# Mutational analysis of a nanobody designed against a RelE/ParE family toxin

The starting design was a 125-residue nanobody (VHH) directed against a type II toxin-antitoxin system RelE/ParE family toxin from Planctomycetota, or possibly one domain of it. All structures and binding effects described here were computed, and none was measured.

Target sequence: MSLPVVLGPRAQADLRDAFTWYEQQQAGLGRRCLADIGVTFRHIGLFPQGYQQVEGDVRAAPTHRFPYRVYYRLLANEVYVLGVLPDRTDPRHHQRRLARD

Starting binder sequence: QVQLVESGGGSVQAGGSLRLSCAASGNVSSIIVMGWFRQGPGKEREGVASISLRKGTTYYTDSVKGRFTISQDNAKNTIYLQMNSLKPEDTAMYFCAGIRASYDFAPVNPSDAYWGRGTQVTVSS

The two are predicted to dock like this:
């Protein structure tokens, strides 16, 4: 039916970063962000081939309420999540802004 | 609890059209994504189309792009699948599914989805 969704170590760290950032903005907001990412994981498990390949065999799925993209690989018996990163972010600009904080 | 009820299935000749409906009832505010799946004779169940209920973003498997359109009526808690240019290969049991929000969700927990009973679509050549 649905494929299991497995999180790599980078993806696990990305979830902690997303939670921390939104929780600092408002109590409870980090939880809402993770719930949205979780809906996206479930959607990928149900529609593993439905999202566009963005580089090689890596696919990207946007979250539904928060501005993140889930990057994953479709393997024979599982979905492997490589990372969960902010939308429309230049990594150099994003990293530079985070460093100033 | 959420209940999903499909309707609109039937028999049609190739090239024809059908419109499926899926009405959601119960705790519908918990549903974030709804969609359609199908299972043809001797085949595995596959995703067909889905819609993000808040964003309105739609999503289609390649074999139906340009022919099928998913839409929603938020006032009726209903999604639709307009199926045009039907082919015999589209013959399947079509299922509605809903993915709920979970504020206790951990990313590694098994996902929860609600399923309808299905509606049969048969396309003859």
């Amino acid at each position: 039916m649905s494929l299991p969704v497995v999180l790599g170590p980078r993806a696990q760290a990305d979830l902690r970063d997303a939670f921390t950032w939104y929780e600092q903005q408002q109590a409870g907001l980090g939880r809402r962000c993770l719930a949205d990412i979780g809906v996206t994981f479930r959607h990928i498990g149900l529609f593993p081939q439905g999202y566009q390949q963005v580089e090689g065999d890596v696919r990207a799925a946007p979250t539904h309420r928060f501005p993140y993209r889930v990057y994953y690989r479709l393997l024979a018996n599982e979905v492997y999540v490589l990372g969960v990163l902010p939308d429309r972010t230049d990594p150099r600009h994003h990293q530079r802004r985070l460093a100033r904080d | 609890q959420v209940q999903l009820v499909e309707s609109g299935g039937g028999s049609v000749q190739a090239g024809g059209s059908l419109r499926l409906s899926c009405a959601a009832s119960g705790n519908v505010s918990s549903i974030i994504v709804m969609g359609w799946f199908r299972q043809g004779p001797g085949k595995e169940r596959e995703g067909v189309a889905s819609i993000s209920l808040r964003k309105g973003t739609t999503y289609y498997t390649d074999s139906v792009k340009g022919r099928f359109t998913i839409s929603q009526d938020n006032a009726k808690n209903t999604i639709y699948l307009q199926m045009n240019s039907l082919k015999p290969e589209d013959t399947a049991m079509y299922f509605c599914a809903g993915i709920r929000a979970s504020y206790d969700f951990a990313p590694v927990n098994p996902s929860d989805a609600y399923w309808g009973r299905g509606t049969q679509v048969t396309v003859s050549s």

Residues are numbered sequentially along each chain, without an antibody numbering scheme. The binder lay across a helical face of the target and the neighbouring loops. In CDR1, Ile32 and Val33 both met target His64, and reached Val39 and His43 respectively. In CDR2, Ser50, Ser52 and Lys55 formed hydrogen bonds to target His43, His64 and the Thr63 backbone, in that order. Ile99 of CDR3 rested among target Val39, Arg42, His43 and Leu46, while framework Phe37 and Trp115 also covered Leu46.

1. Upon p.Phe105Ala in CDR3, the complex was predicted to form more readily than with the starting design. The phenylalanine had only grazed target Leu34, and alanine made no lasting contact. Binder Pro107 now met target Leu34 and binder Pro110 met Arg42, although the backbone of binder Arg100 lost its hydrogen bond to Arg42. Removing a bulky, little-used ring may have let the loop settle closer. This candidate became the best design so far.

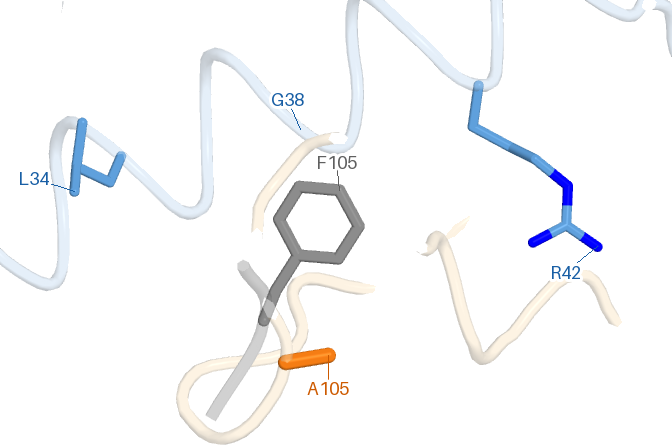
The p.Phe105Ala site with target Leu34, Gly38 and Arg42, showing the old side chain in gray, the new one in orange and target residues in blue. Here and below, any dashes link polar atoms that lie close in one sampled model; only those that persist from model to model count as bonds in the text.

2. For predicted binding, p.Ser50Glu in CDR2 was strongly detrimental. Serine had hydrogen-bonded to target His43 and lain against Phe47, whereas the glutamate candidate could not be placed reliably on the target. A longer, charged side chain probably could not be accommodated against these rings. Serine was retained.

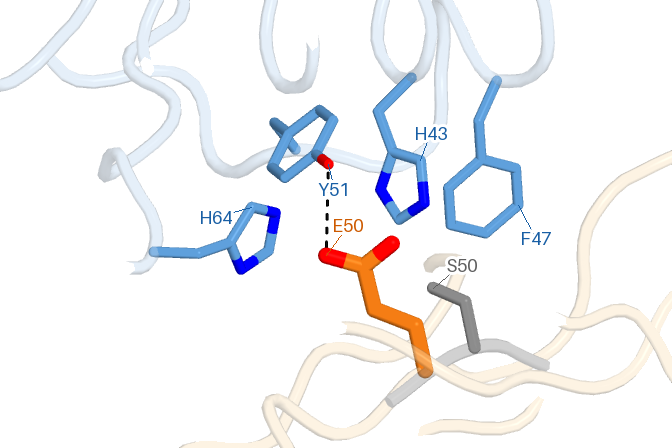
The p.Ser50Glu site with target His43, Phe47, Tyr51 and His64.

3. With p.Ile31Trp in CDR1, modelled engagement of the target was essentially preserved. Isoleucine had merely brushed target Arg65, and tryptophan found no stable partner, suggesting a peripheral position. Binder Tyr103 gained a hydrogen bond to target Arg65 and binder Asp112 a salt bridge to Arg42, but with no net advantage, and the mutation was not kept.

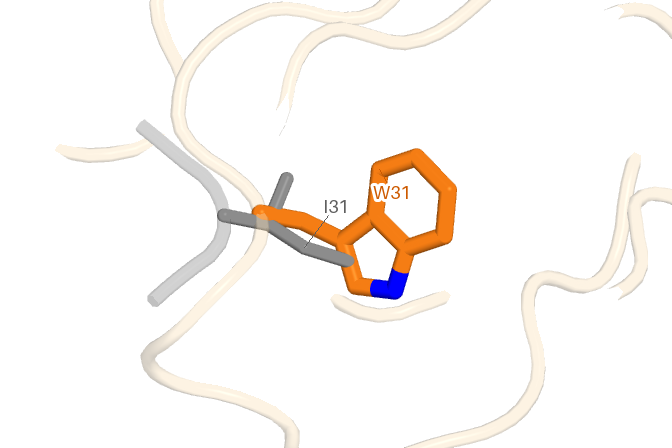
The p.Ile31Trp site, with no target residue near enough to be drawn.

4. The interaction made by the CDR3 variant p.Tyr103Met was predicted to keep roughly the strength of the best design so far. Tyrosine had lain along target Arg31, Arg32 and Ala35; methionine held the arginines but not Ala35, while binder Trp115 gained contact with target Met1. A flexible nonpolar chain apparently covered the arginine stems adequately. Tyrosine remained in place.

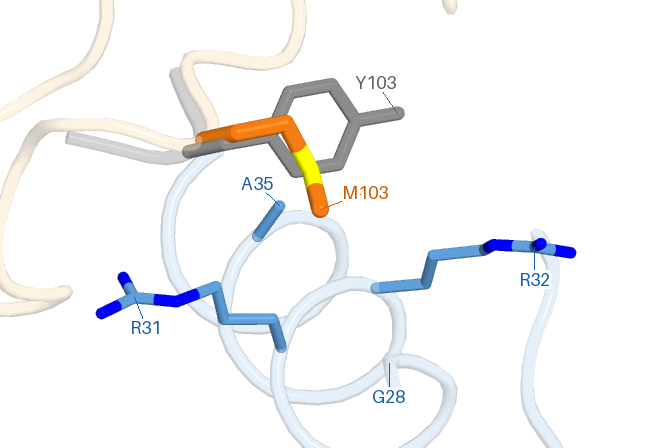
The p.Tyr103Met site with target Gly28, Arg31, Arg32 and Ala35.

5. When p.Val33Lys was introduced in CDR1, the binder was predicted to bind far worse. Valine had nestled against target His43 and His64, and with lysine no dependable binding arrangement emerged. The space beside the histidines seemed ill suited to a long side chain carrying a charge. The candidate was discarded.

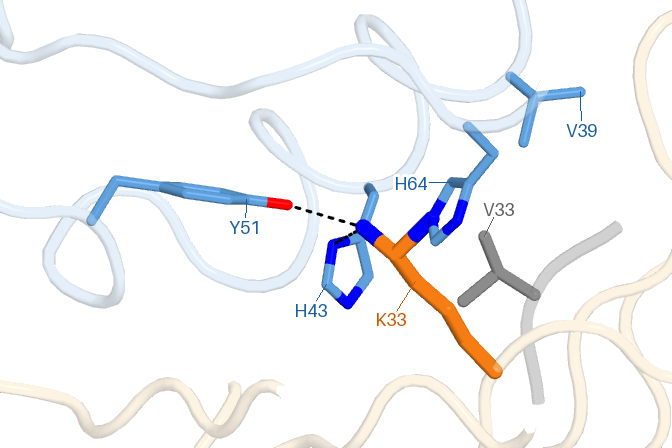
The p.Val33Lys site with target Val39, His43, Tyr51 and His64.

6. Upon p.Tyr103Trp in CDR3, the modelled complex formed less readily. Tryptophan touched target Arg31, Arg32 and Ala35, just as tyrosine had, so the contacts did not explain the decline. The larger ring system may have fitted the helix surface less comfortably. The mutation was not carried forward.

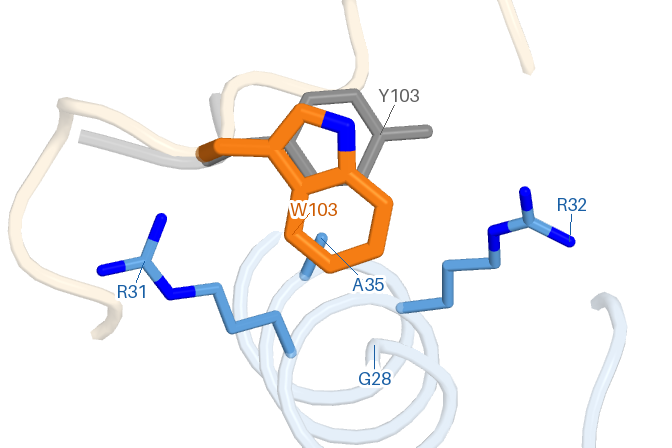
The p.Tyr103Trp site with target Gly28, Arg31, Arg32 and Ala35.

7. For predicted binding, p.Ile32Tyr in CDR1 was highly beneficial. Tyrosine kept the contacts of isoleucine with target Val39, His64 and Arg65 and extended to Asp36. Its broad ring and polar tip plausibly suited this mixed nonpolar and charged patch, spanning helix and loop more fully. The mutation joined p.Phe105Ala in the best design so far.

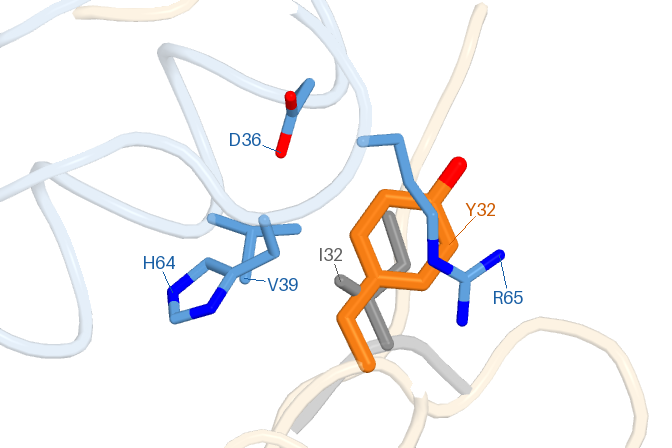
The p.Ile32Tyr site with target Asp36, Val39, His64 and Arg65.

8. With p.Ser102Gly in CDR3, predicted engagement was severely impaired. Serine had lightly touched target Ala35, and glycine skimmed Ala35, Gly38, Val39 and Arg42. Binder Tyr103 meanwhile lost target Arg32 and Ala35, and binder Pro107 lost Leu34. Because glycine frees the backbone, the loop may have ceased to hold these neighbours in position. Serine was kept.

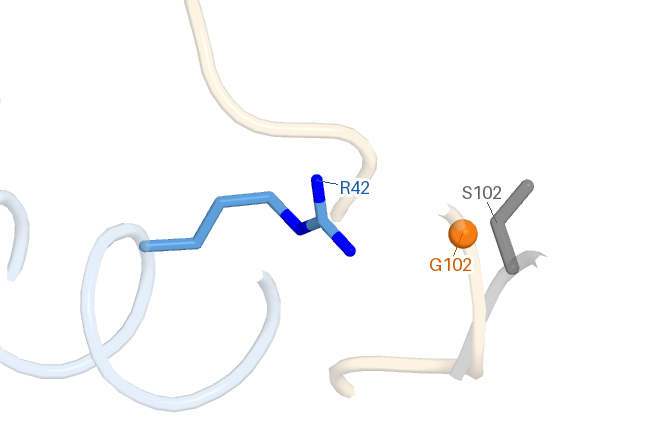
The p.Ser102Gly site with target Arg42.

9. The computed interaction of the CDR1 variant p.Val33Tyr lost much strength against the best design so far. Tyrosine retained target His43 but exchanged His64 for Val39. Although binder Tyr32 gained a hydrogen bond to target Arg65, CDR3 gave up contacts with target Val39 and Leu34 and a hydrogen bond to Arg42. Taken with the lysine result, this suggested a site with room only for a compact residue. Valine stayed.

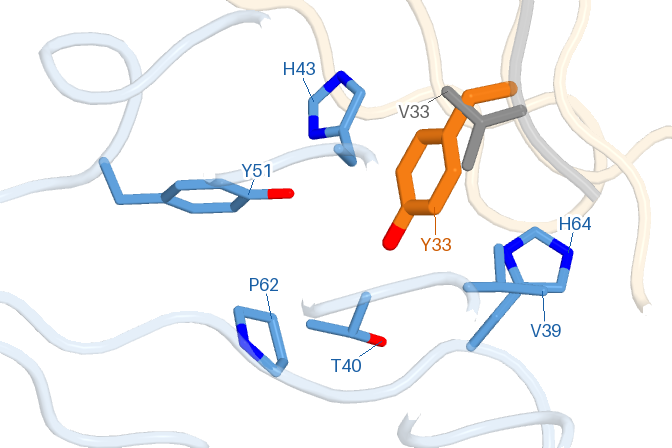
The p.Val33Tyr site with target Val39, His43, Tyr51 and His64 among its neighbours.

10. When p.Tyr103Val was made in CDR3, the binder was expected to bind about equally well. Like methionine, valine kept target Arg31 and Arg32 and relinquished Ala35. Binder Thr61 gained target Phe47, while the backbone of binder Ser111 lost its hydrogen bond to Arg42. The position thus appeared not to need a ring, tolerating the smaller replacements better than tryptophan. The mutation was not adopted.

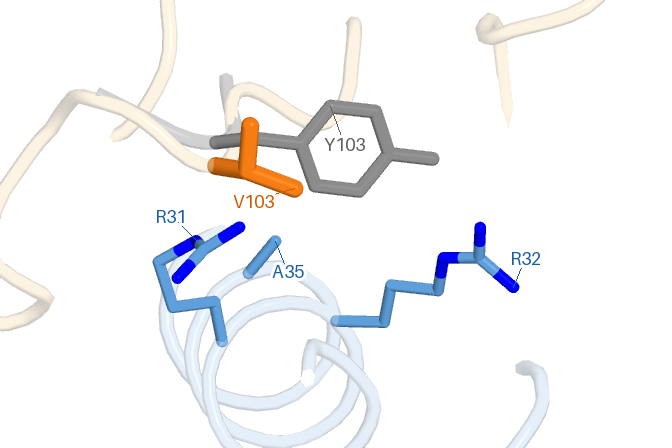
The p.Tyr103Val site with target Arg31, Arg32 and Ala35.

11. Upon p.Ile99Phe in CDR3, the complex was predicted to form far less readily. Isoleucine had fitted among target Val39, Arg42, His43 and Leu46, but the phenylalanine candidate yielded no trustworthy pose. Both residues are hydrophobic, so the likely difficulty was shape, with a rigid ring replacing a branched chain at the centre of the interface. Isoleucine was retained.

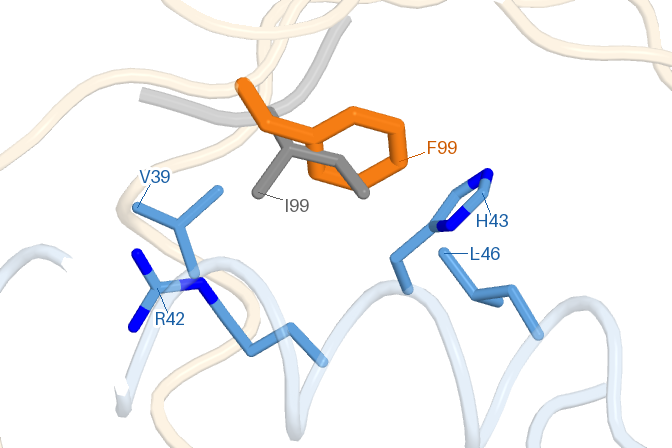
The p.Ile99Phe site with target Val39, Arg42, His43 and Leu46.

12. For modelled binding, p.Asp112Pro in CDR3 was approximately neutral. A salt bridge to target Arg42 gave way to nonpolar contact with Leu46, and the binder shifted on the target. Binder Ser102 and the Ser29 backbone gained hydrogen bonds to target Arg42 and Arg65 respectively, while binder Tyr32, Ile99 and Tyr103 each lost some packing. These changes apparently balanced, and aspartate was kept.

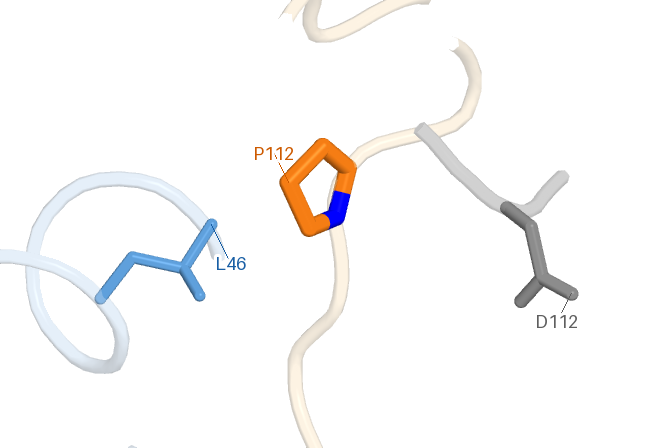
The p.Asp112Pro site with target Leu46, with the old binder superimposed on the new pose.

13. With p.Asn109Ser in CDR3, predicted engagement was enhanced. Asparagine had made no persistent contact, and serine only brushed target Gly38 and Phe41. Nearby, binder Val108 moved from target Leu7 to Leu15 and Leu34, and binder Ser111 gained a hydrogen bond to the Val39 backbone. Binder Ile99 and Pro107 lost target Leu46 and Leu34 respectively. The benefit was probably indirect, arising from a reseated loop. The mutation was added to the best design so far.

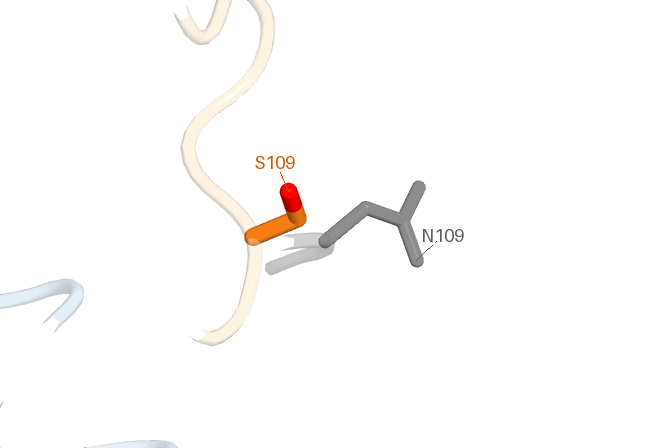
The p.Asn109Ser site, with no target residue within drawing range.

14. The interaction made by the CDR2 variant p.Lys55Arg was predicted to lose strength. Arginine preserved the hydrogen bond to the target Thr63 backbone and the contact with His64, and added a bond to the Phe66 backbone. Elsewhere, binder Ile99 regained target Leu46 and binder Val108 lost Leu15. The local contacts did not account for the decline, which showed that an extra hydrogen bond need not help. Lysine remained.

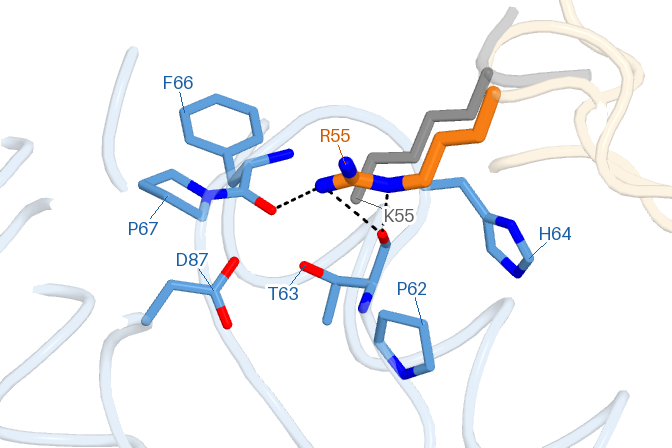
The p.Lys55Arg site with target Thr63, His64 and Phe66 among its neighbours.

15. When p.Ser29Val was made in CDR1, predicted binding was about as good as before. Serine had no regular partner on the target, and valine just reached Arg65. At the rim of the interface, the added nonpolar surface presumably had little to bury itself against. The mutation was not kept.

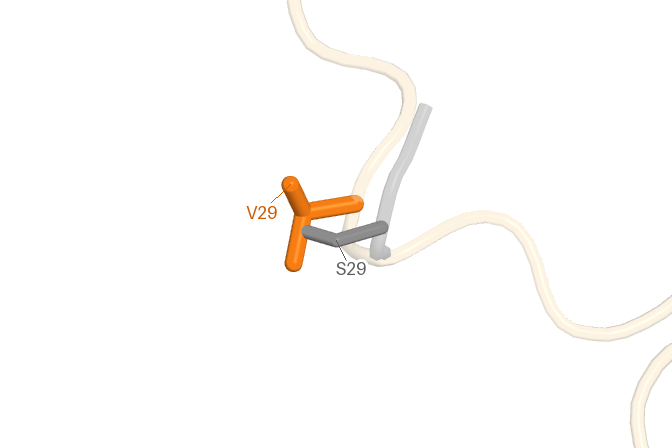
The p.Ser29Val site, with no target residue close enough to appear.

16. Upon p.Ser102Gly in CDR3, now in a background containing Ser109, the modelled complex formed far less readily. The slight contact with target Ala35 disappeared, and binder Tyr103 again lost target Arg32 and Ala35. New contacts with target Phe47, Leu46 and Leu7 did not compensate. The recurrence supported a role for serine in shaping the loop, and it was retained.

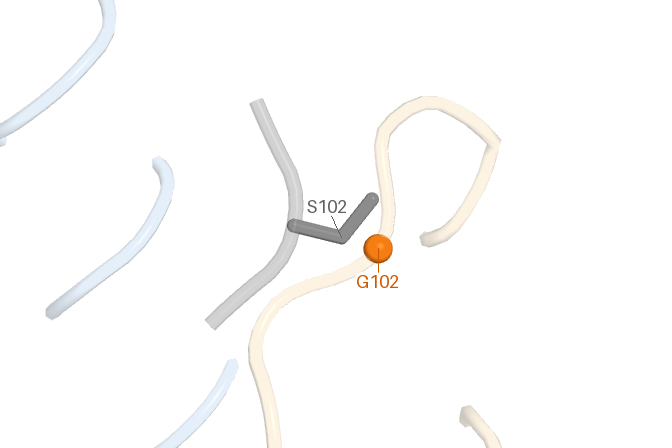
The p.Ser102Gly site in the Ser109 background, with no target residue near enough to be drawn.

17. For predicted binding, p.Ser50Ala in CDR2 was close to neutral. Alanine kept target Phe47 but lost both the hydrogen bond and the packing with His43. Among the accompanying changes, binder Tyr59 moved from target His43 and Phe47 to Pro62, and binder Phe37 took up Phe47. Set beside the glutamate result, this implied that a small, uncharged side chain mattered more than the hydroxyl group. The best design so far was unchanged.

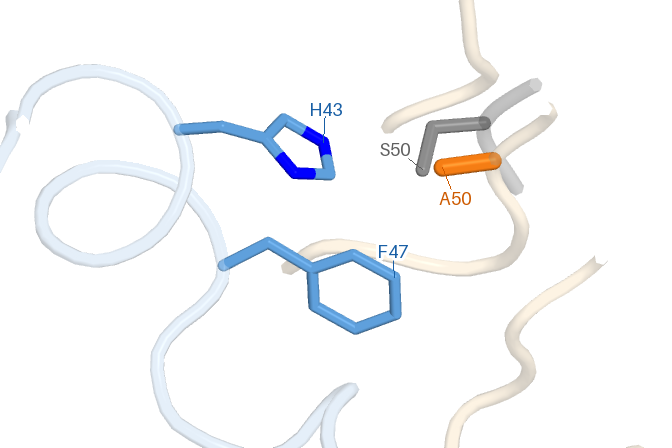
The p.Ser50Ala site with target His43 and Phe47.

18. With p.Ala113Gly in CDR3, modelled engagement was greatly impaired. Alanine had rested on target Arg42, whereas glycine made no sustained contact. Binder Val108 also left target Leu15 and Leu34, and gains elsewhere, including a backbone hydrogen bond from binder Arg100 to Arg42, did not make up the loss. The methyl group may have both supplied packing and restrained the loop. Alanine was kept.

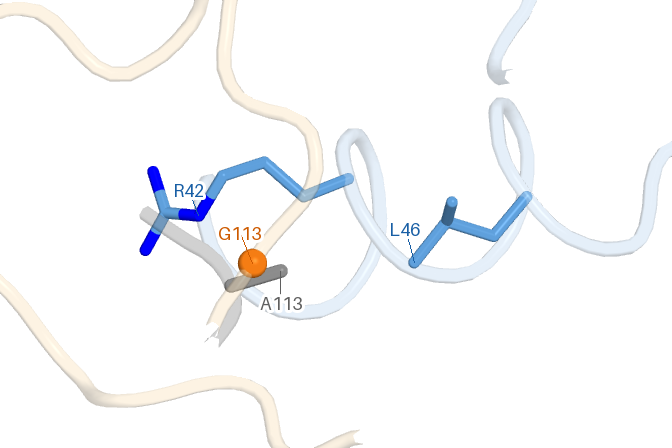
The p.Ala113Gly site with target Arg42 and Leu46.

The best design overall was candidate 13, which combined p.Ile32Tyr, p.Phe105Ala and p.Asn109Ser. It was predicted to bind far better than the starting design, and its interface was modelled with confidence.

Final binder sequence: QVQLVESGGGSVQAGGSLRLSCAASGNVSSIYVMGWFRQGPGKEREGVASISLRKGTTYYTDSVKGRFTISQDNAKNTIYLQMNSLKPEDTAMYFCAGIRASYDAAPVSPSDAYWGRGTQVTVSS

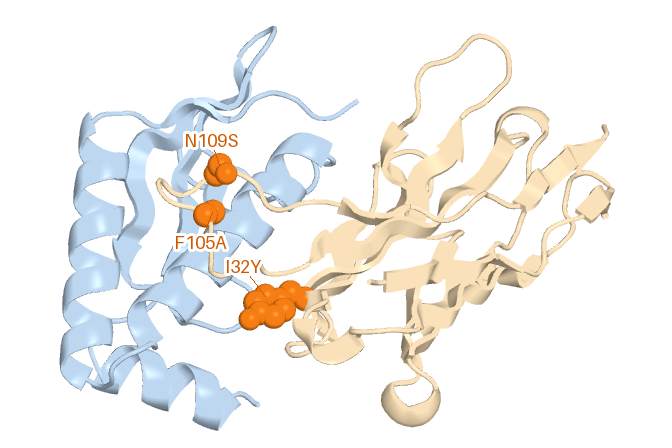
The whole final complex, with the target in pale blue, the binder in pale orange and the side chains that differ from the start as orange spheres.

Taken together, the predictions favored a binder fitted closely to target Val39, Arg42 and His43 and to the loop bearing His64. At the centre, they favored branched aliphatic residues at binder positions 33 and 99, a small uncharged residue at 50, and tyrosine at 32 to reach from target Asp36 to His64 and Arg65. Binder Ser52 and Lys55 supplied hydrogen bonds to that loop, while Phe37 and Trp115 covered target Leu46.

In CDR3, the predictions favored small residues at 105 and 109, which apparently helped their neighbours to settle. Binder Val108 then met target Leu15, Leu34 and Phe41, Pro110 and Ala113 lay on Arg42, and Ser111 hydrogen-bonded to the helix backbone. Position 103 accepted tyrosine, methionine or valine, and the replacements tried at 29, 31 and 112 made little difference. The substitutions to avoid, by these predictions, were long or bulky side chains at 33, glutamate at 50, phenylalanine at 99 and glycine at 102 or 113, and, less severely, tryptophan at 103 and arginine at 55.